Side-chain changes in a nanobody designed against a Flavobacterium DUF4369 protein

The starting design was a 112-residue nanobody, modelled against a largely helical surface of a DUF4369 domain-containing protein from Flavobacterium.

Target sequence: MKQVVVLFSALILISCNKYKVEGTTTGVANGTDVFLVTSDSTGTPKPKDTVKVTDGKFEFEGKSDMPEIAYIAFDKTPNGNVGFVLEKGTIAVNFDVKNLDKNAISGTKNNDLYQSYNNANLDIHKKVKAIYDANGEFMKKNPETEEEKVKAQGIMAEFQKIQLEMDKRSKDFVAKNPNTFVSLLLVENLFYNYKMDASKVKVFYDGLDSDLKETLSGKSVKKFLDTQLPIENAKNKKKK

Starting design: EVQLVESGGGLVQAGGSLRLSCVASGIDLSDHYVAWYRQPPGNERDWVATIVGKLKEYADSVKGRFTVSRDNAKNTLYLQMNSLEPEDTATYYCWDFEFNIWGQGTLVTVSS

Modelled complex:
């Protein structure tokens, strides 16, 4: 069915930097707007394209010179965002409104690797959902009694605990997968949020291939590193 | 299309007040875990306050002076800053935990 398309696409990919995002959905109404959104290193979204769901599917096409972080967003759809790597090639995205565990990305090396990171963290998503499910009505009201204030602090602490665990898992993944775009995205996030030492980011960055350094995320990490490494070095001298 | 936009920063004298807004578009922040951070010039980005639903938590340095709030109908979060000190000078950012997105920031300058 698609062998001729694959061979033709390989020839086209040699001569141009085309991407194709092929989406499948479950539980999303036909006619729903679907947004392709890219994000810069600070997390600021940049809209890129819009299509509609047709027969449970959607498709984006365009050109990309370099890998970049991106999201699929479904208009007026609960939990309707799927993160992926926008890059040349054919990228498959699956969204299931009822079973977020079945959300999936594949089709390129970076998206396959990102999916393996997502698979390793499925329980984190369930923990966040469980907090909202258990505490939704409580969280809609200002706590007034001391008992309610203590409960509120406990809920806030559970979110913080989840953040710390996510950070640890990201660091572990980076250690296992150096010199990859997915690890660059994770380092960018950790470093921007002051959760990874500048000296360790420098070791990671210096080990990157030049094409990864030239991505938006690579440049962003380098720029922030240039400001943060001197600050860390000064702090370390004072503490010695 | 999907973004957080801070506004309401500016120059204010010590002891004064400002109210910052963080307006979301393209996403619904209703009851989300959202935080305010600030980055003083030449320094690291520091946590200021967090809100999830109506639940709130503050950094020690701003307790009693700052109040975070939300208006779900307007898809907006607020940071009311009272009794401002020169040490509060920073670019203020909002951040959403679930979408992991930041606003572009709004500069607050507190003169002595």
């Amino acid at each position: 069915m698609k062998q001729v398309v694959v061979l033709f696409s390989a020839l086209i990919l040699i001569s141009c930097n085309k991407y194709k995002v092929e989406g499948t959905t479950t539980g999303v109404a036909n006619g729903t707007d679907v947004f392709l959104v890219t994000s810069d290193s600070t997390g600021t979204p940049k809209p890129k394209d819009t299509v509609k769901v047709t027969d449970g599917k959607f498709e984006f096409e365009g050109k990309s010179d370099m890998p970049e972080i991106a999201y699929i967003a479904f208009d007026k759809t609960p939990n309707g965002n799927v993160g992926f790597v926008l890059e040349k090639g054919t990228i498959a995205v699956n969204f299931d409104v009822k079973n977020l565990d079945k959300n999936a990305i594949s089709g390129t090396k970076n998206n396959d690797l990102y999916q393996s990171y997502n698979n390793a963290n499925l329980d984190i998503h369930k923990k966040v959902k469980a907090i909202y499910d258990a505490n939704g009505e409580f969280m809609k009201k200002n706590p007034e009694t001391e008992e309610e204030k203590v409960k509120a602090q406990g809920i806030m602490a559970e979110f913080q605990k989840i953040q710390l665990e996510m950070d640890k898992r990201s660091k572990d993944f980076v250690a296992k997968n150096p010199n990859t775009f997915v690890s660059l995205l994770l380092v960018e996030n950790l470093f921007y949020n002051y959760k990874m030492d500048a000296s360790k980011v420098k070791v990671f960055y210096d080990g990157l291939d030049s094409d990864l350094k030239e991505t938006l995320s690579g440049k962003s990490v380098k720029k922030f590193l240039d400001t943060q490494l001197p600050i860390e070095n000064a702090k370390n001298k004072k503490k010695k | 299309e999907v973004q957080l936009v801070e506004s309401g920063g500016g120059l204010v004298q010590a002891g004064g007040s400002l109210r910052l807004s963080c307006v979301a578009s393209g996403i619904d922040l209703s009851d989300h875990y959202v935080a305010w951070y600030r980055q003083p010039p030449g320094n690291e980005r520091d946590w200021v306050a967090t809100i999830v639903g109506k639940l709130k938590e503050y950094a020690d340095s701003v307790k009693g002076r700052f109040t975070v709030s939300r208006d779900n109908a307007k898809n907006t979060l607020y940071l009311q800053m009272n009794s401002l000190e020169p040490e509060d000078t920073a670019t203020y950012y909002c951040w959403d935990f679930e979408f992991n997105i930041w606003g572009q920031g709004t500069l607050v300058t507190v003169s002595s």

All structures and shifts in binding were computed predictions, and none was checked by experiment. Residues are numbered sequentially along each chain, not by an antibody scheme.

The binder's CDR2 loop lay across a hydrophobic patch that included target Met139, Ile155, Met156 and Phe159. CDR1 and CDR3 both reached target Tyr132, while the framework met target Asn193 and Tyr194. Each mutant was made from, and compared with, the best design up to that point, called the parent sequence.

Gly53Leu+Glu98Tyr changed a CDR2 glycine that grazed target Met139 and a CDR3 glutamate that hydrogen-bonded to target Tyr132. This mutant was predicted to bind far less tightly than the parent sequence. It had no reliable bound position, and neither change could be blamed individually.

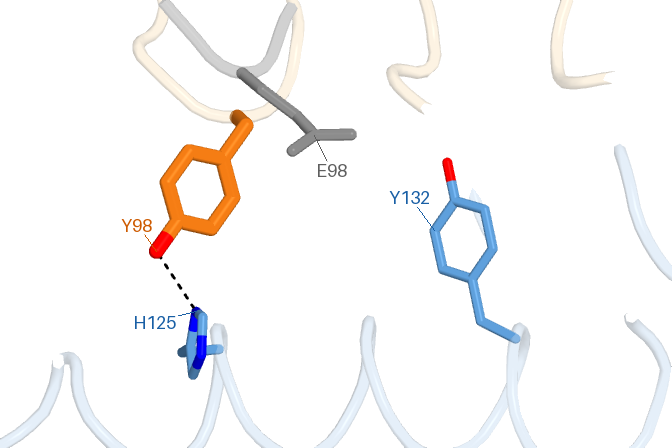
Glu98Tyr is shown with the old side chain in gray, the new one in orange, and target His125 and Tyr132 in blue. Only one of the repeated predictions is pictured each time, with dashes for its possible hydrogen bonds; the text follows the consensus of the predictions, so the two can differ.

Leu55Ile+Glu98His replaced the same glutamate and a CDR2 leucine that rested against target Phe138, Met139, Pro143, Ala152 and Ile155. Binding was expected to be stronger, and this mutant became the parent sequence. Ile55 exchanged target Phe138 for Met156, while His98 kept the hydrogen bond and packing with target Tyr132. Binder Asp31 took over from Tyr33 a backbone hydrogen bond to that tyrosine. Binder Tyr33 gained target Met156, and binder Phe97 lost target Met166. Closer packing around Met156 or removal of an acid beside a nonpolar surface may have helped, but the changes were not tested separately.

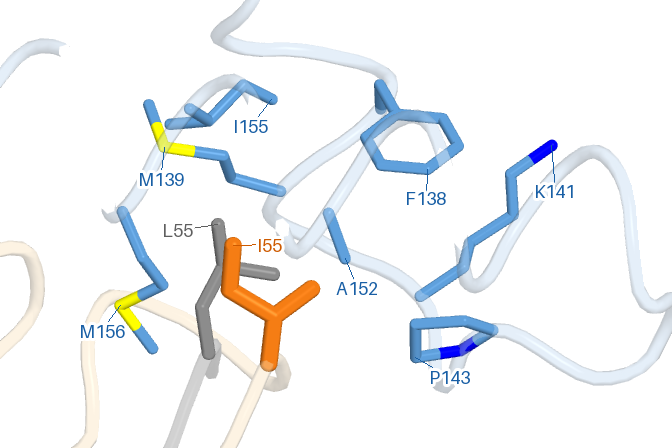
Leu55Ile is shown with target Phe138, Met139, Pro143, Ala152, Ile155 and Met156.

Tyr33Arg replaced the CDR1 ring lying against target Met156 and Phe159. The change sharply reduced predicted binding. No dependable complex emerged, plausibly because a flexible, charged side chain was a poor partner for methionine and phenylalanine.

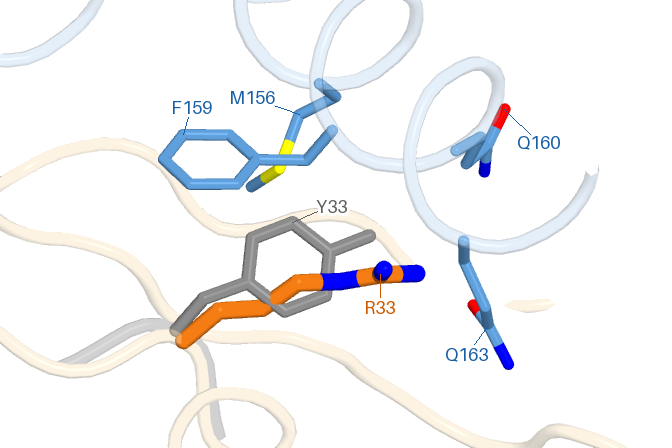
Tyr33Arg is overlaid on the parent pose with target Met156, Phe159, Gln160 and Gln163.

Asp31Gln+Phe97Tyr altered the CDR1 aspartate touching target Tyr132 and the CDR3 ring seated among target Val128, Phe159, Ile162 and Gln163. The mutant was modelled as binding less tightly than the parent sequence. Gln31 kept the backbone hydrogen bond but lost its packing, and Tyr97 retained only target Phe159 and Gln163. Binder Tyr33 also lost target Met156, although binder Glu44 gained a salt bridge to target Lys235. The added hydroxyl may have suited the largely nonpolar site poorly, but either change could have been responsible.

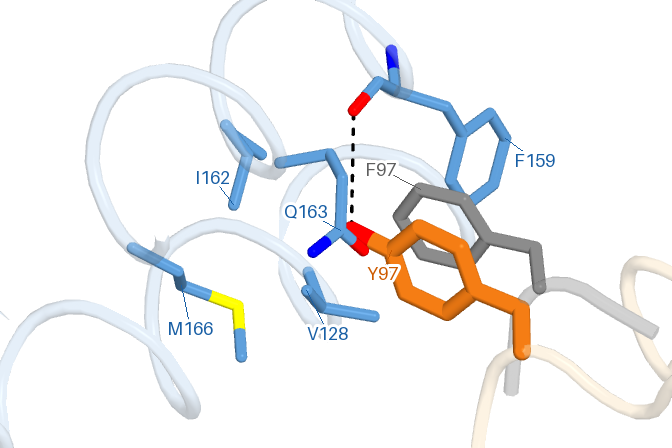
Phe97Tyr is shown with target Val128, Phe159, Ile162, Gln163 and Met166.

Asn100Gln lengthened a CDR3 side chain that hydrogen-bonded to target Asn189. Expected binding was stronger than that of the parent sequence, and the change was carried forward. Gln100 instead hydrogen-bonded to target Gln163 and lay against Met166. The extra methylene probably let the amide reach the helix already held by binder Phe97, while adding some nonpolar surface.

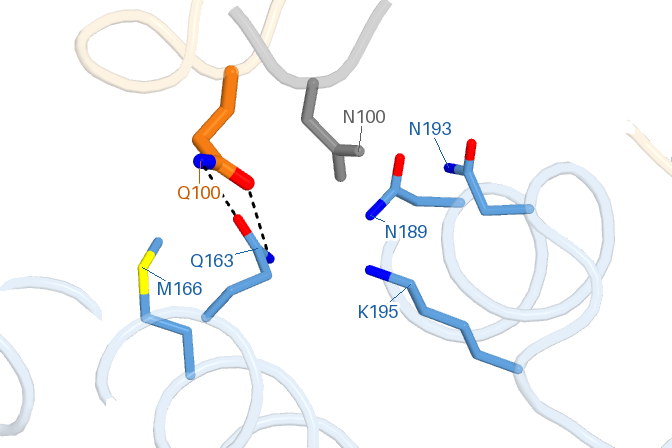
Asn100Gln is shown with target Gln163, Met166, Asn189, Asn193 and Lys195.

Tyr33Trp+Phe97Ser enlarged one binder ring touching target Phe159 and removed another. Together the changes greatly reduced computed binding. The mutant could not be placed with confidence. Serine would have left much of the site at target Val128 and Ile162 unfilled, but the pairing could not separate that loss from the bulk of tryptophan.

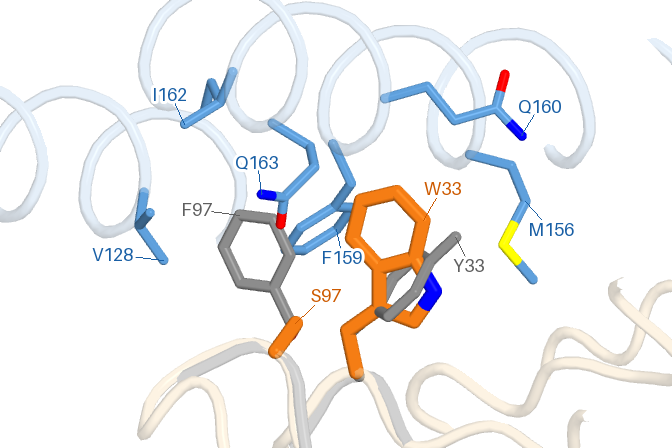
Tyr33Trp+Phe97Ser is overlaid on the parent pose with target Val128, Met156, Phe159, Gln160, Ile162 and Gln163.

Gly26Leu+Lys54Ser changed a CDR1 glycine without a lasting target contact and a CDR2 lysine that lay against target Lys140 and Lys141 and hydrogen-bonded, backbone to backbone, with Met139. The mutant was predicted to bind about as tightly as the parent sequence, which was retained. Ser54 preserved those contacts and added a hydrogen bond to the backbone of target Lys140. Leu26 only brushed the target near Asn79, and binder Asp31 lost its packing against target Tyr132. The lysine's charge appeared dispensable, perhaps because the main chain supplied the bond to Met139.

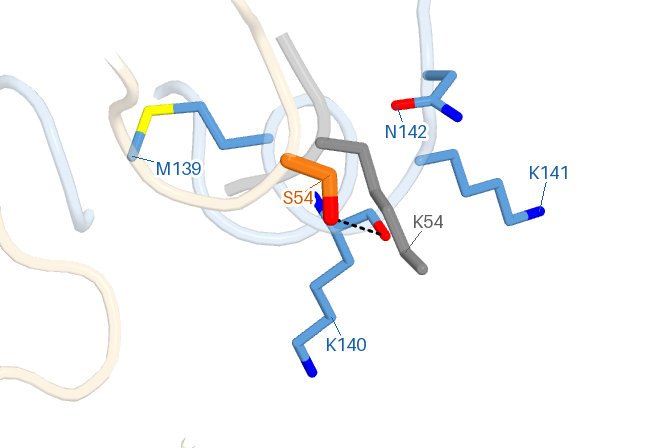
Lys54Ser is shown with target Met139, Lys140, Lys141 and Asn142.

Tyr33Ile+Ile55Met replaced two binder residues that both touched target Met156. Binding was expected to be much weaker than with the parent sequence. No trustworthy arrangement was found. Loss of the flat ring, exchange of a branched side chain for a flexible one, or both could have loosened the packing.

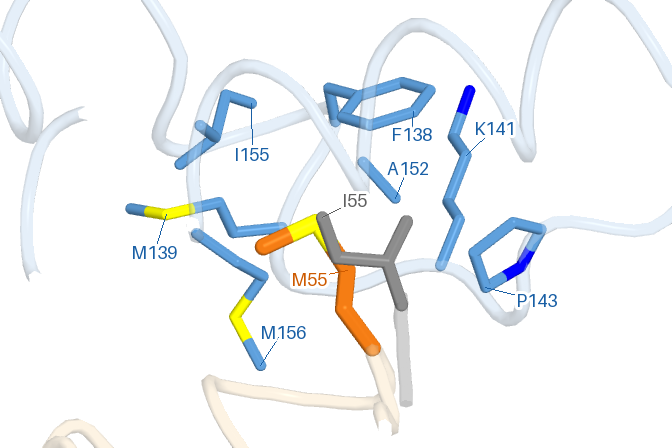
Ile55Met is shown with target Met139, Pro143, Ala152, Ile155 and Met156.

Lys54Trp put a large ring in place of the lysine beside target Lys140 and Lys141. The change severely reduced predicted binding. The model gave no reliable complex. Since serine had been tolerated, the likelier cause was bulk that disturbed the close approach of the two backbones.

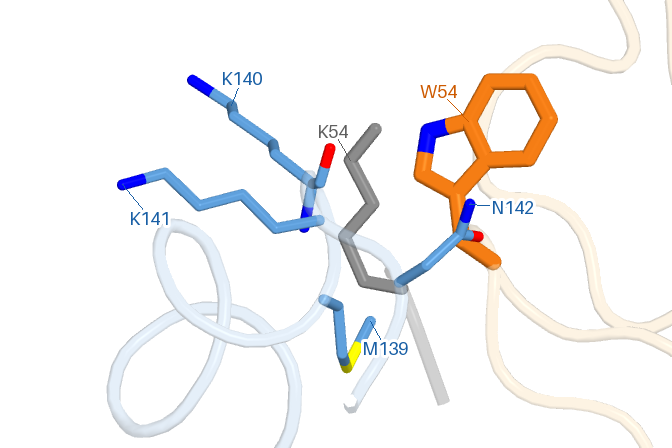
Lys54Trp is shown with target Met139, Lys140, Lys141 and Asn142.

Tyr33Pro+Lys54Asp changed that lysine along with the ring on target Met156 and Phe159. This mutant was computed to bind far less tightly than the parent sequence. Its position on the target was uncertain. Aspartate might have complemented the target's lysines, but proline removed an aromatic surface and constrained the backbone, so the acid's own effect could not be judged.

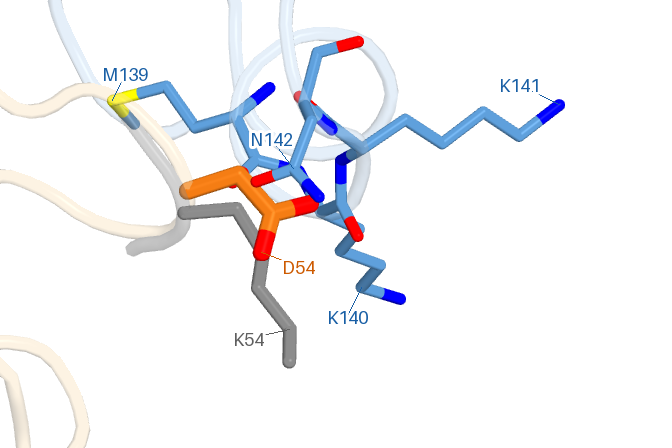
Lys54Asp is overlaid on the parent pose with target Met139, Lys140, Lys141 and Asn142.

Gly53Lys added a long, charged side chain where the binder lightly touched target Met139. Expected binding was far weaker than that of the parent sequence. As with the mutant containing Leu53, no convincing complex formed. The position probably had little room, or needed a backbone shape that glycine adopts most easily.

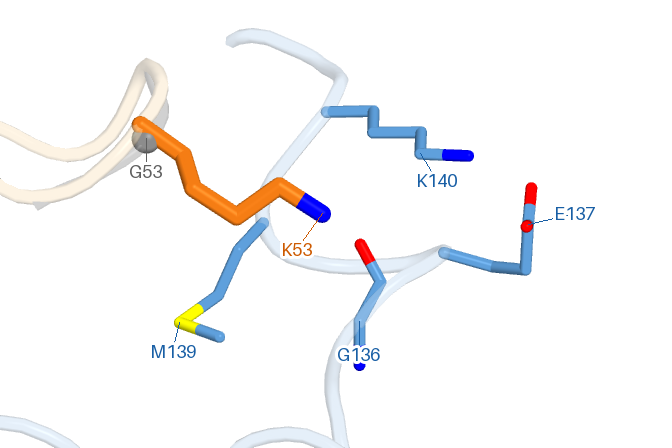
Gly53Lys is overlaid on the parent pose with target Gly136, Glu137, Met139 and Lys140.

Tyr33Trp, now alone, enlarged the ring against target Met156 and Phe159. It greatly reduced modelled binding and left no dependable pose. This change was therefore damaging even without Phe97Ser. Aromatic character seemed insufficient here, and the size and shape of tyrosine probably mattered.

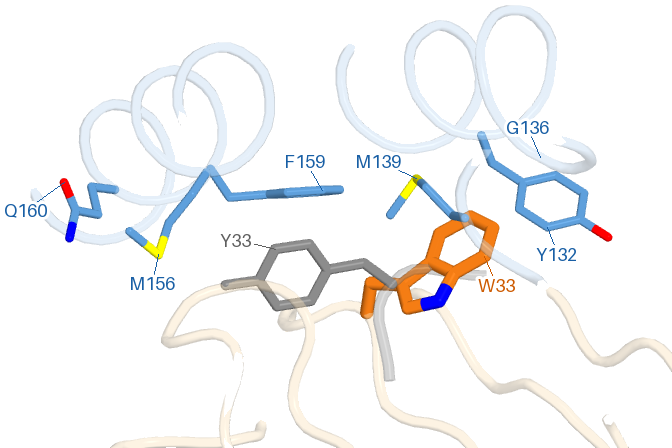
Tyr33Trp is shown with target Tyr132, Met139, Met156, Phe159 and Gln160.

Phe97His exchanged the ring among target Val128, Phe159, Ile162 and Gln163 for an imidazole. The mutant was predicted to bind much less tightly than the parent sequence. It could not be positioned reliably, and a smaller, more polar ring presumably covered this hydrophobic site poorly.

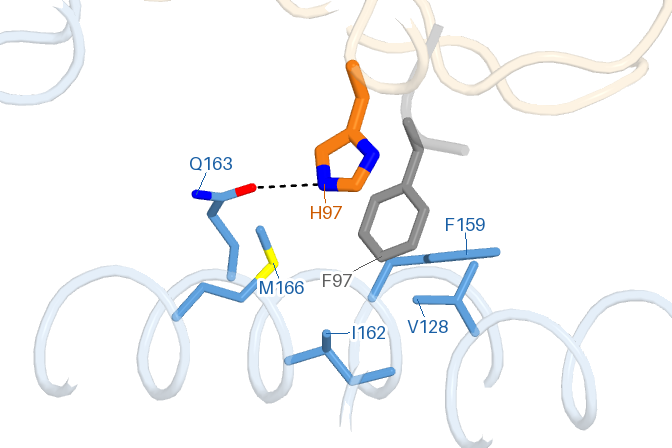
Phe97His is shown with target Val128, Phe159, Ile162, Gln163 and Met166.

Val52Ile added a carbon to the CDR2 side chain surrounded by target Tyr132, Met139, Met156 and Phe159. Binding was expected to be on par with that of the parent sequence, and valine was kept. Ile52 had the same partners, while binder Tyr33 lost target Met156. The site apparently accepted the extra volume without net benefit.

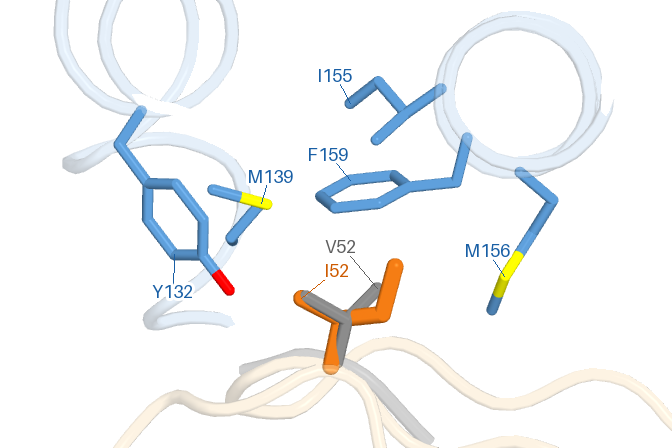
Val52Ile is shown with target Tyr132, Met139, Ile155, Met156 and Phe159.

Phe97Leu substituted an aliphatic side chain for the ring that reached target Val128 and Ile162. The change reduced predicted binding. Leu97 merely grazed target Phe159 and Gln163, and binder Ile55 lost target Met156. New contacts from binder Val2 to target Tyr71 and binder Glu57 to target Gln160 did not make up the difference. Taken with the histidine mutant, this suggested that the site needed both the reach and the nonpolar face of phenylalanine.

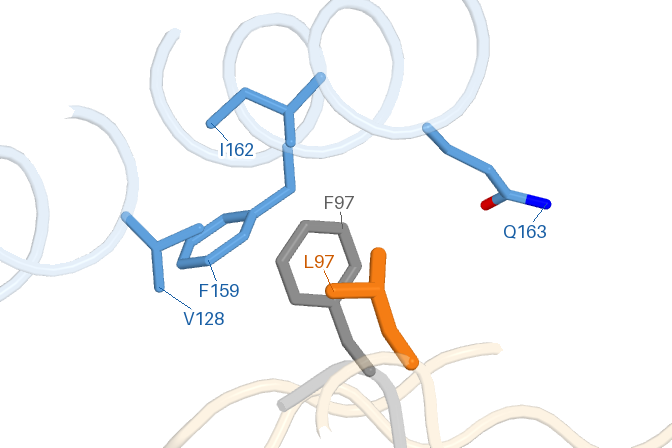
Phe97Leu is shown with target Val128, Phe159, Ile162 and Gln163.

Val52Lys replaced the valine amid target Tyr132, Met139, Met156 and Phe159. The mutant was modelled as binding far less tightly than the parent sequence. No credible bound position remained, probably because a site that accepted valine and isoleucine could not bury a long, charged side chain.

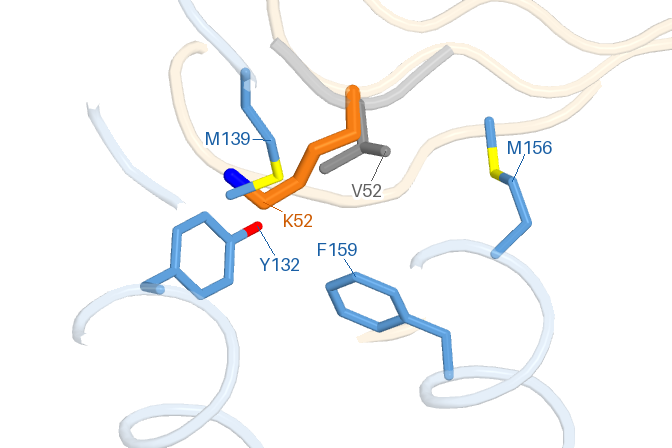
Val52Lys is overlaid on the parent pose with target Tyr132, Met139, Met156 and Phe159.

Ile27Met+Phe99Leu changed CDR1 and CDR3 residues that made no persistent contact with the target. Expected binding was about level with that of the parent sequence, and neither change was adopted. The new side chains also lacked steady contacts, which likely explained the result.

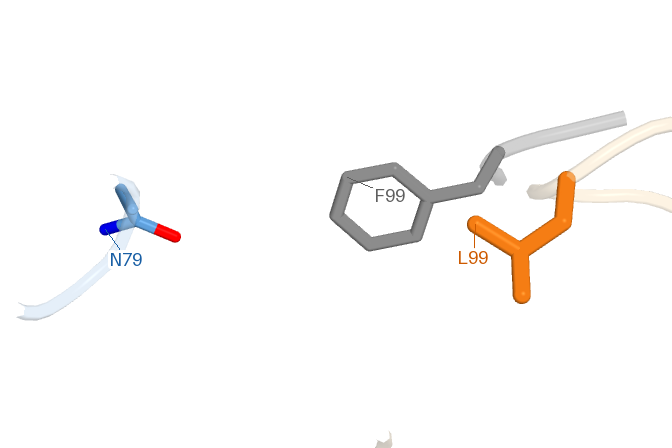
Phe99Leu is shown with target Asn79.

The best design overall was Leu55Ile+Glu98His+Asn100Gln. It was predicted to bind far better than the starting design, although its interface was modelled with only moderate confidence.

Final design: EVQLVESGGGLVQAGGSLRLSCVASGIDLSDHYVAWYRQPPGNERDWVATIVGKIKEYADSVKGRFTVSRDNAKNTLYLQMNSLEPEDTATYYCWDFHFQIWGQGTLVTVSS

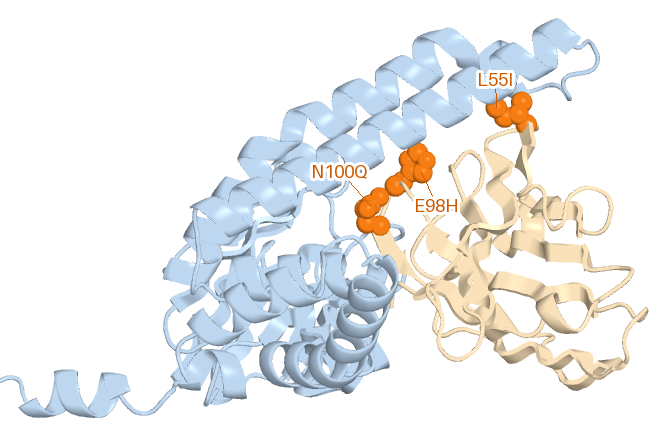
The final complex is shown with the target in pale blue, the binder in pale orange, and side chains that differ from the start as orange spheres.

The predictions favored a binder that covered target Met139, Met156, Phe159 and their neighbors with closely fitted hydrophobic surfaces. On the binder, that meant tyrosine at 33, valine or isoleucine at 52 and phenylalanine at 97, with glycine kept at 53. Isoleucine at 55 and histidine at 98 were favored as a pair, the first reaching target Met156 and the second hydrogen-bonding to target Tyr132. Glutamine at 100 supplied an amide long enough to reach target Gln163, and position 54 made its backbone hydrogen bond with either lysine or serine. The predictions argued against positively charged side chains at 33, 52 or 53, tryptophan at 33 or 54, and smaller or more polar side chains at 97.